# Interface changes in an antibody Fv against ribosomal protein bS6

The target is small ribosomal subunit protein bS6 from Candidatus Roizmanbacteria.

Target sequence: MNNYEITFLLEDSKHTETIKKVIVELAGKVIEEKHWGKQSLVYPINKILVADYFTWKIQLAKDKLSGLKKTLNFDNHIIRFLLLKKEES

Starting heavy (HC) and light (LC) variable domains, each numbered sequentially: VH: EVQLVESGGGLVQPGGSLRLSCAASGFLSRHGYFHWVRQAPGKGLEWVGWIYVKDGDTNYADSVKGRFTISADTSKNTAYLQMNSLRAEDTAVYYCARVGLGIDKKTLKPVLEEYWGQGTLVTVSS VL: DIQMTQSPSSLSASVGDRVTITCRASQDISNYLAWYQQKPGKAPKLLIYSASTLQSGVPSRFSGSGSGTDFTLTISSLQPEDFATYYCQQVYDAPLTFGQGTKVEIK

Structure prediction before any mutation:
Amino acid sequence: MNNYEITFLLEDSKHTETIKKVIVELAGKVIEEKHWGKQSLVYPINKILVADYFTWKIQLAKDKLSGLKKTLNFDNHIIRFLLLKKEES
Amino acid sequence: EVQLVESGGGLVQPGGSLRLSCAASGFLSRHGYFHWVRQAPGKGLEWVGWIYVKDGDTNYADSVKGRFTISADTSKNTAYLQMNSLRAEDTAVYYCARVGLGIDKKTLKPVLEEYWGQGTLVTVSS
Amino acid sequence: DIQMTQSPSSLSASVGDRVTITCRASQDISNYLAWYQQKPGKAPKLLIYSASTLQSGVPSRFSGSGSGTDFTLTISSLQPEDFATYYCQQVYDAPLTFGQGTKVEIK
Repeated sequence: MNNYEITFLLEDSKHTETIKKVIVELAGKVIEEKHWGKQSLVYPINKILVADYFTWKIQLAKDKLSGLKKTLNFDNHIIRFLLLKKEES
Repeated sequence: EVQLVESGGGLVQPGGSLRLSCAASGFLSRHGYFHWVRQAPGKGLEWVGWIYVKDGDTNYADSVKGRFTISADTSKNTAYLQMNSLRAEDTAVYYCARVGLGIDKKTLKPVLEEYWGQGTLVTVSS
Repeated sequence: DIQMTQSPSSLSASVGDRVTITCRASQDISNYLAWYQQKPGKAPKLLIYSASTLQSGVPSRFSGSGSGTDFTLTISSLQPEDFATYYCQQVYDAPLTFGQGTKVEIK
């Protein structure tokens, strides 16, 4: 089990339930959840880029990491994610 | 790592047509823009147009409006620039850029992500 | 269309100098202004967006200021790698026009 930190952007904060389910299905654990709230960057031409920001600490076996990344990449409800390995538990 | 690669540039006669592609690899924000920007030899930058990938909305510079069309295939992470009725003044290096909402690796705060391709040369000459 | 006018068109400076480039919009564009750096044969690189927000990975010697019609890019201590052409771009309304560019040469 390795420690990871995942930051992700959602349109709908209820989608966190789906992401937790994916982690549990890979025998992982969500250790800590932080919800930053909605964040916006006003981009020109009346297009407002808005997303809900989350940072979670999770535990996952190293051999499951590729599967998690693939599942998140195909999830149309995730605007963007960043997954970082952490060295301490 | 995100990379953008333009292709489709070359030599074309005035009045001709050419289609440029901008293929993006790596994970990109699902909310964002593809821009086309051109630079004539020895000249400054000129914005050509954009497409907003979420809803497909487009806009164009007056110099190309009615002649150029931007489209995108979100399943391939690719934008296209269809250039019709080409003129000598359209000779330039054409860059694509991808702009979207991202995450700063150090601070984890929201940032503007922006990626550029290497450019592809279009020469319009007899 | 919104016209963007940069000043100066070129400048020559020594390593360590403070360099200031200005950009004026033909109408109020609030803070919808970006600054780019371009080196010969390369694509432009975003330095600053929203007039004053430093892009990730850009050295802190770069800063932007201004609102409305008058904007400034400042390099607090010029480095050899800062030899380039700099462009402002308004991103308030289409067409998203660029300034004509400012070439910075190192003595």

All structures, and the effect of every change, are computed rather than measured.

## The HC loops and the target's strands

Candidate 1 changes HC Asp55 to Tyr, HC Leu108 to Tyr and LC Leu96 to Trp, and predicted recognition is poorer than at the start. HC Tyr108 gains hydrogen bonds to target Glu5 and Lys86, but HC position 55 loses its salt bridge to target Lys47. The pose shifts and HC Arg30 loses bonds to the target backbone, losses that may outweigh the gains.

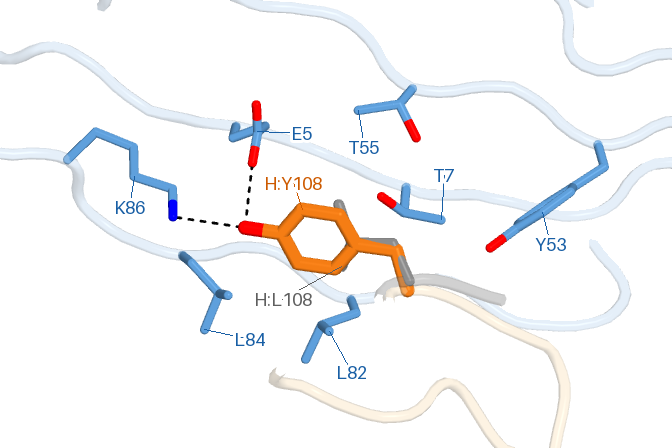
HC Leu108 to Tyr near target Glu5, Leu84 and Lys86, with the old side chain gray, the new one orange and target residues blue. Dashes in these pictures mark polar contacts in a single prediction; the discussion ignores those that don't recur across predictions.

Upon changing HC Phe27 to Leu, Asp57 to Gly and Leu112 to Ile in candidate 2, the complex is predicted to form about as readily. HC Leu27 packs only against target Arg80, and a salt bridge to target Lys47 disappears, while HC Ile112 reaches target Leu41, perhaps compensating. The starting design remains the incumbent, the best so far.

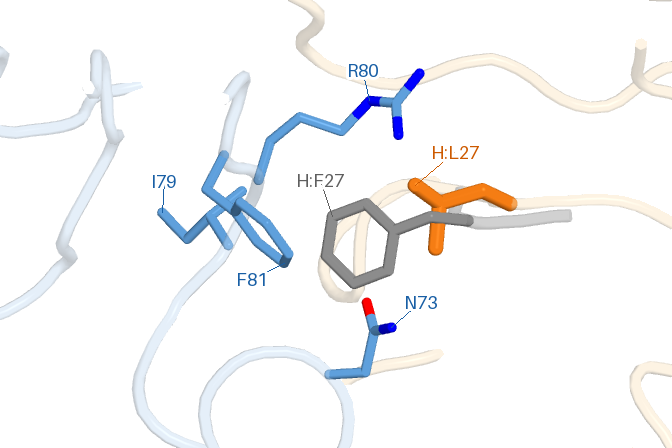
HC Phe27 to Leu near target Asn73, Arg80 and Phe81.

Candidate 3, HC Leu101 to Arg with HC Leu108 to Phe, is dropped, as predicted binding is far worse. No reliable pose emerges. HC Leu101 lies against target Leu9, Leu41, Leu49 and Val50, a hydrophobic patch likely to disfavor a charge.

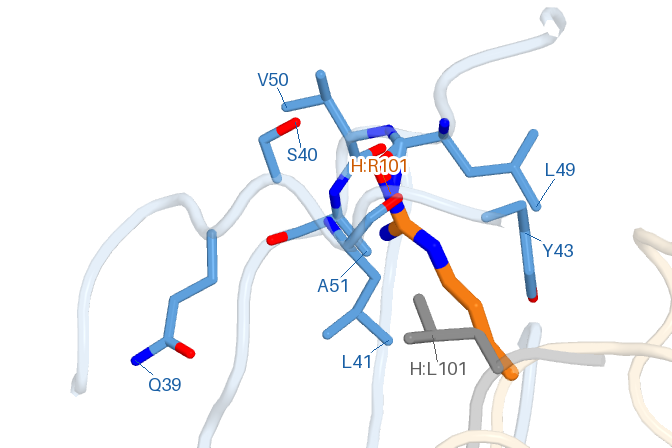
HC Leu101 to Arg near target Leu41, Leu49 and Val50.

For candidate 4, HC Leu101 to Tyr with LC Tyr32 to Asn, predicted affinity improves, and both changes carry forward. HC Tyr101 keeps contact with target Leu41 and hydrogen-bonds to the backbone of target Tyr43, while LC position 32 releases target Val42. A ring with a polar tip may suit this mix of nonpolar surface and accessible backbone, although neither change is tested alone.

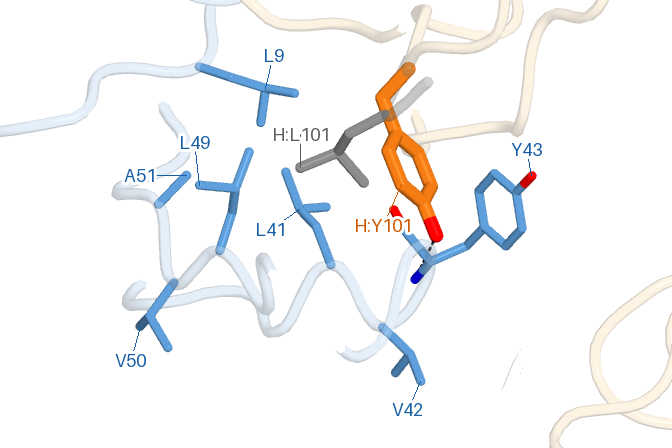
HC Leu101 to Tyr near target Leu41, Val42 and Tyr43.

## The CDR-H3 backbone and side chains

In candidate 5, with HC Tyr33 to Asp, Gly102 to Pro and Leu108 to Met, modelled recognition is far poorer than the incumbent's. The pose is uncertain, so explanations are tentative. The aspartate removes a ring that rests on target Pro44 and Lys47, and proline may restrict a backbone that needs glycine's freedom.

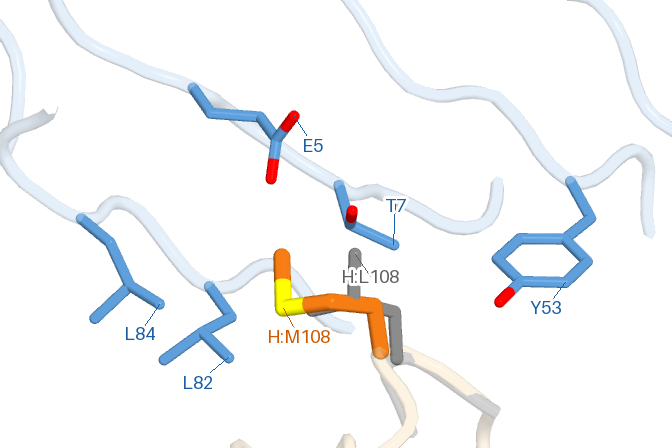
HC Leu108 to Met near target Tyr53, Leu82 and Leu84.

With HC Tyr101 to Leu and Lys105 to Glu, candidate 6 is expected to form the complex less readily. HC Leu101 recovers its original packing but lacks the bond to target Tyr43, whereas HC position 105 contacts target Leu82 either way. This points toward tyrosine at 101, though the charge reversal could also contribute.

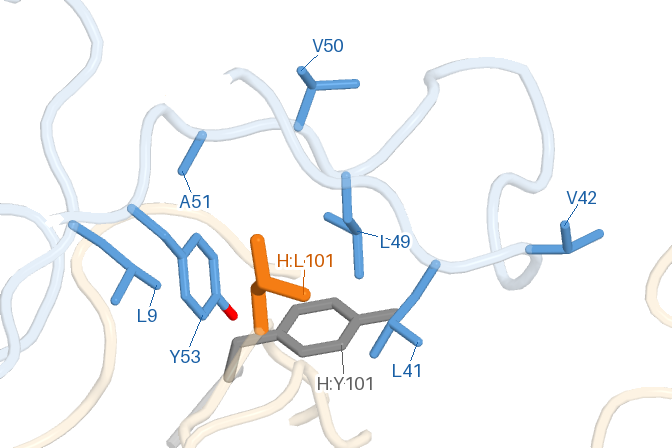
HC Tyr101 to Leu near target Leu9, Leu41 and Leu49.

Candidate 7 combines HC Asp57 to Ile, Leu108 to Ile and Lys109 to Pro, and is set aside with much weaker predicted binding. It cannot be placed reliably. In the incumbent, HC Asp57 pairs with target Lys47, and the backbones of HC 108 and 109 bond to target Tyr53. The changes remove that charge and may distort this backbone.

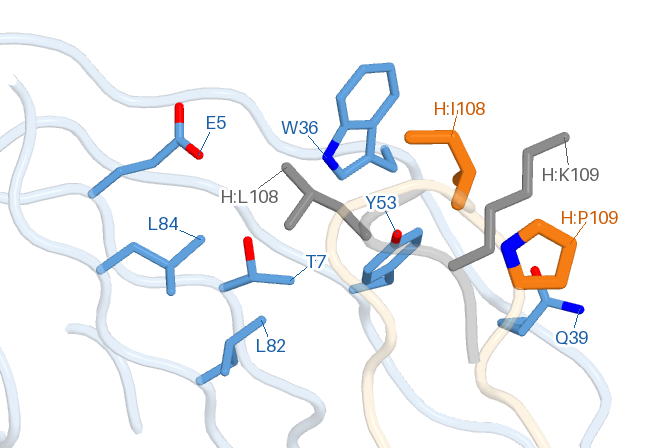
HC Leu108 to Ile and Lys109 to Pro, overlaid on the earlier pose near target Gln39 and Tyr53.

## Around target Lys47, Asn76 and Ile79

For candidate 8, HC Arg30 to Lys, Tyr52 to Trp and Lys105 to Pro, computed affinity rises, making it the incumbent. HC Trp52 retains packing against target Lys47, perhaps offering the lysine a broader aromatic face. Contacts with target Asn76 and Leu82 become marginal, and HC Tyr101 loses its bond to target Tyr43, so contacts alone do not explain the gain.

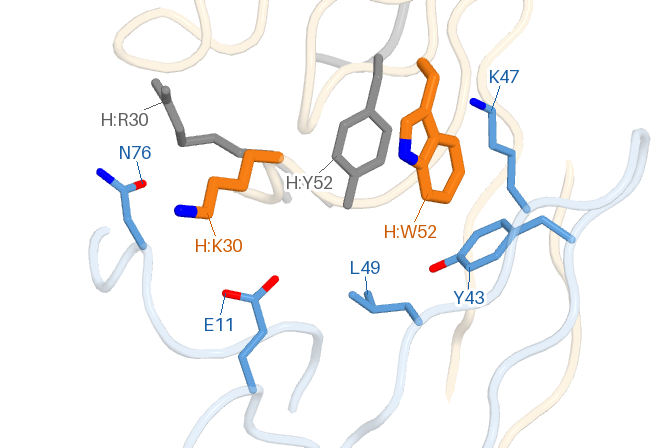
HC Tyr52 to Trp and Arg30 to Lys near target Lys47 and Asn76.

In candidate 9, with HC Lys30 to Arg, Tyr101 to Ile and Pro110 to Leu, predicted recognition is poorer. HC Arg30 adds a hydrogen bond to target Asn76 and HC Ile101 keeps the tyrosine's partners, but HC Leu110 loses target Tyr53. Giving up proline's rigidity or the aromatic ring may be responsible.

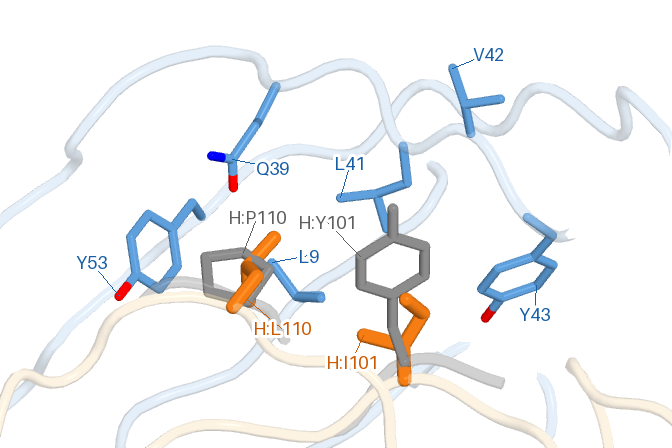
HC Tyr101 to Ile and Pro110 to Leu near target Leu41, Tyr43 and Tyr53.

Upon changing HC Leu28 to Thr and Trp52 to Tyr in candidate 10, the modelled complex forms less readily. HC Thr28 gains a hydrogen bond to the backbone of target Asn73, and either ring at HC 52 meets target Lys47. Together with candidate 8, this suggests a preference for the larger ring.

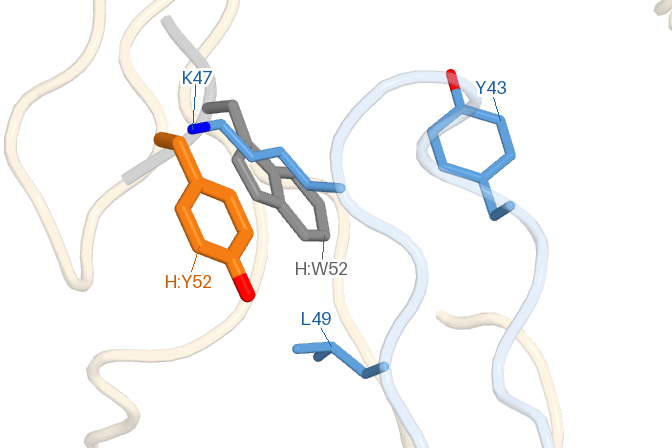
HC Trp52 to Tyr near target Tyr43, Lys47 and Leu49.

Candidate 11, with HC Leu28 to Phe, HC Ser29 to Asp and LC Leu96 to Asn, is predicted to bind better and becomes the incumbent. HC Phe28 makes no stable contact, HC 29 loses its bond to the backbone of target Ile79, and LC 96 leaves target Ile45. The benefit may be indirect, since HC Val99 now meets target Pro44 and the LC Tyr92 backbone bonds to target Asn46.

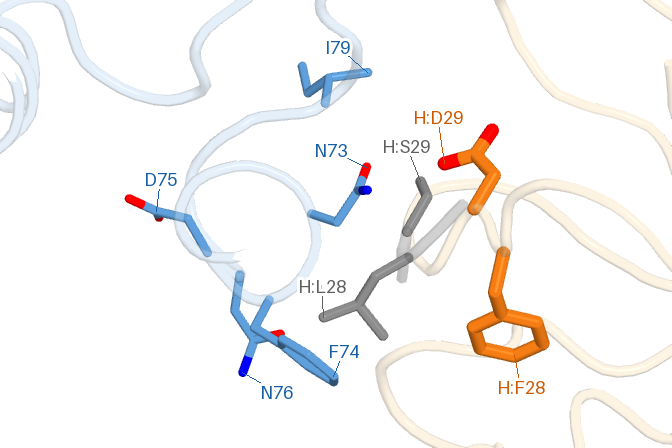
HC Ser29 to Asp and Leu28 to Phe near target Asn73, Asn76 and Ile79.

## Around target Arg80 and Pro44

For candidate 12, HC Gly102 to Asn with HC Ile103 to Thr, predicted affinity falls sharply. HC Asn102 bonds to target Arg80, but the salt bridge from HC Glu113 to that arginine is lost. The smaller, more polar HC Thr103 also gives up packing against target Arg80 and Phe81, plausibly adding to the cost.

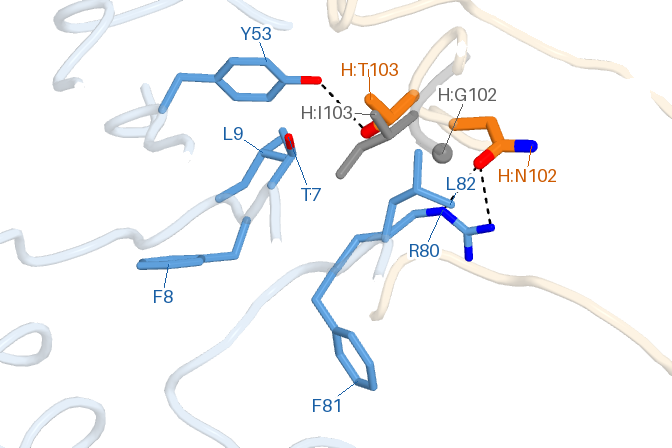
HC Ile103 to Thr and Gly102 to Asn near target Arg80, Phe81 and Leu82.

In candidate 13, with HC Gly32 to Met, HC Pro105 to His and LC Asn32 to Phe, computed recognition is far poorer. HC His105 reaches target Leu84, and LC Phe32 trades target Asn46 for Val42. HC Met32 finds no steady partner, while HC Trp50 and Tyr101 lose packing against target Ile45 and Val42, respectively. The added bulk may unsettle existing contacts.

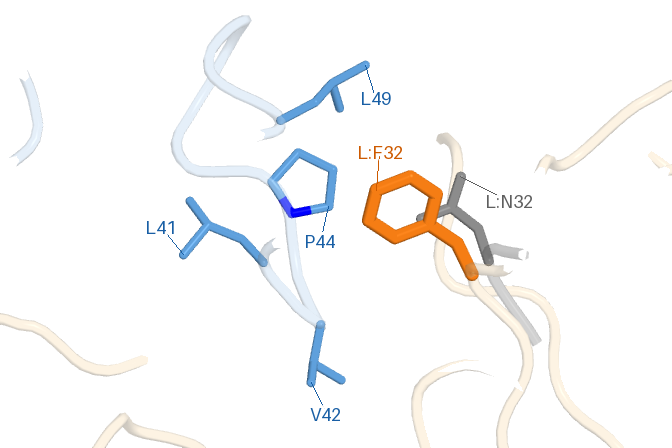
LC Asn32 to Phe near target Val42 and Pro44, with the earlier binder overlaid on the new pose.

With HC His31 to Tyr, HC Tyr33 to Asp and LC Val91 to His, candidate 14 is predicted to form the complex less readily. HC Tyr31 and LC His91 bond to the backbones of target Asn76 and Pro44, respectively. That apparently fails to offset losing the HC His31 bond to target Glu11 and the HC Tyr33 packing against target Tyr43 and Pro44.

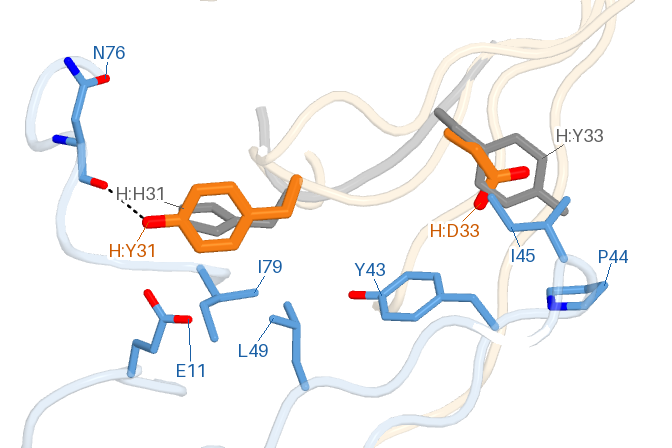
HC His31 to Tyr and Tyr33 to Asp near target Glu11, Tyr43 and Pro44.

Candidate 15, with HC Asp104 to Gly, HC Lys109 to Arg and LC Asn32 to Gly, shows no clear gain or loss in predicted binding, so the incumbent stays. HC 104 only grazes target Leu82 either way, and HC Arg109 preserves the backbone bond to target Tyr53. The lost contact between LC 32 and target Asn46 appears dispensable here.

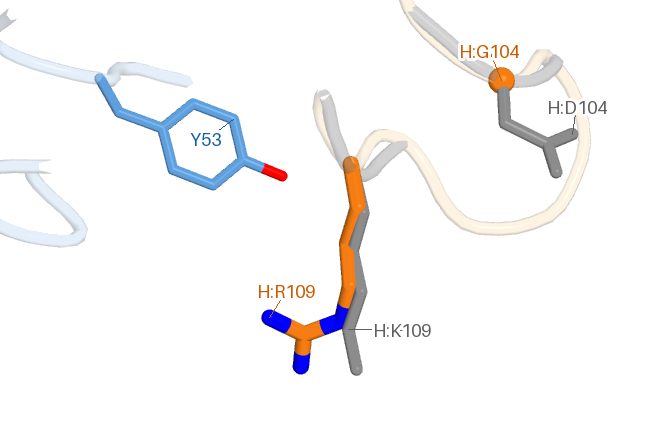
HC Lys109 to Arg and Asp104 to Gly, shown with target Tyr53.

For candidate 16, HC Gly32 to Asp with HC Leu112 to Tyr, expected affinity declines steeply. Neither new side chain engages the target steadily. Target Pro44 loses HC Leu112 and Val99, while target Arg80 loses HC Phe27 and Glu113, suggesting that one or both larger residues fit poorly.

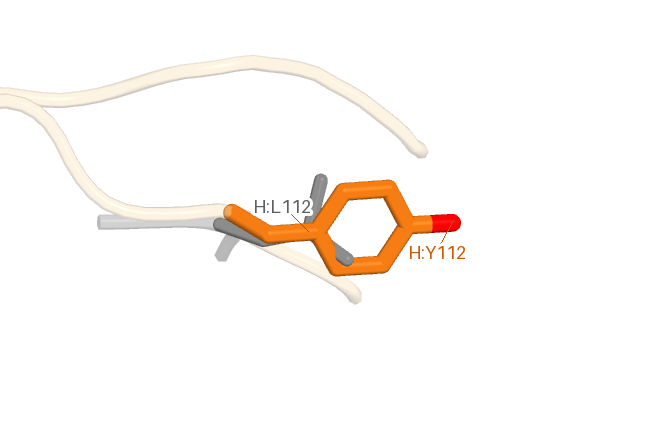
HC Leu112 to Tyr, with the earlier binder overlaid on the new pose.

## The interface as a whole

Candidate 11 is the overall best, with far better predicted binding than the start. It carries HC Leu28 to Phe, Ser29 to Asp, Arg30 to Lys, Tyr52 to Trp, Leu101 to Tyr and Lys105 to Pro, plus LC Tyr32 to Asn and Leu96 to Asn.

Final sequence: VH: EVQLVESGGGLVQPGGSLRLSCAASGFFDKHGYFHWVRQAPGKGLEWVGWIWVKDGDTNYADSVKGRFTISADTSKNTAYLQMNSLRAEDTAVYYCARVGYGIDPKTLKPVLEEYWGQGTLVTVSS VL: DIQMTQSPSSLSASVGDRVTITCRASQDISNNLAWYQQKPGKAPKLLIYSASTLQSGVPSRFSGSGSGTDFTLTISSLQPEDFATYYCQQVYDAPNTFGQGTKVEIK

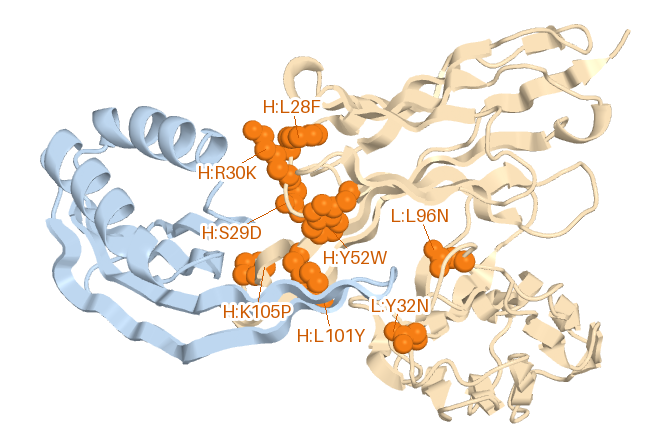
The final complex, with the target pale blue, the binder pale orange and side chains that differ from the start as orange spheres.

Because the changes come in groups, single-position preferences remain inferences. The predictions favor aromatic residues along target Leu41 to Lys47, namely HC Tyr33, Trp50, Trp52 and Tyr101, with aliphatic HC Val99, HC Leu112 and LC Val91 around target Pro44. They also favor nonpolar HC Ile103 and Pro110 against the target's strands, and backbone bonds from HC 108 and 109 to target Tyr53. The preferred polar partners are HC His31 and Lys54 for target Glu11, and HC Glu113 for target Arg80.

The predictions argue against arginine at HC 101, aspartate at HC 33, proline at HC 109, and replacing HC Gly32, Gly102 or Leu108. They generally favor preserving established packing and the target Arg80 salt bridge over adding hydrogen bonds at their expense.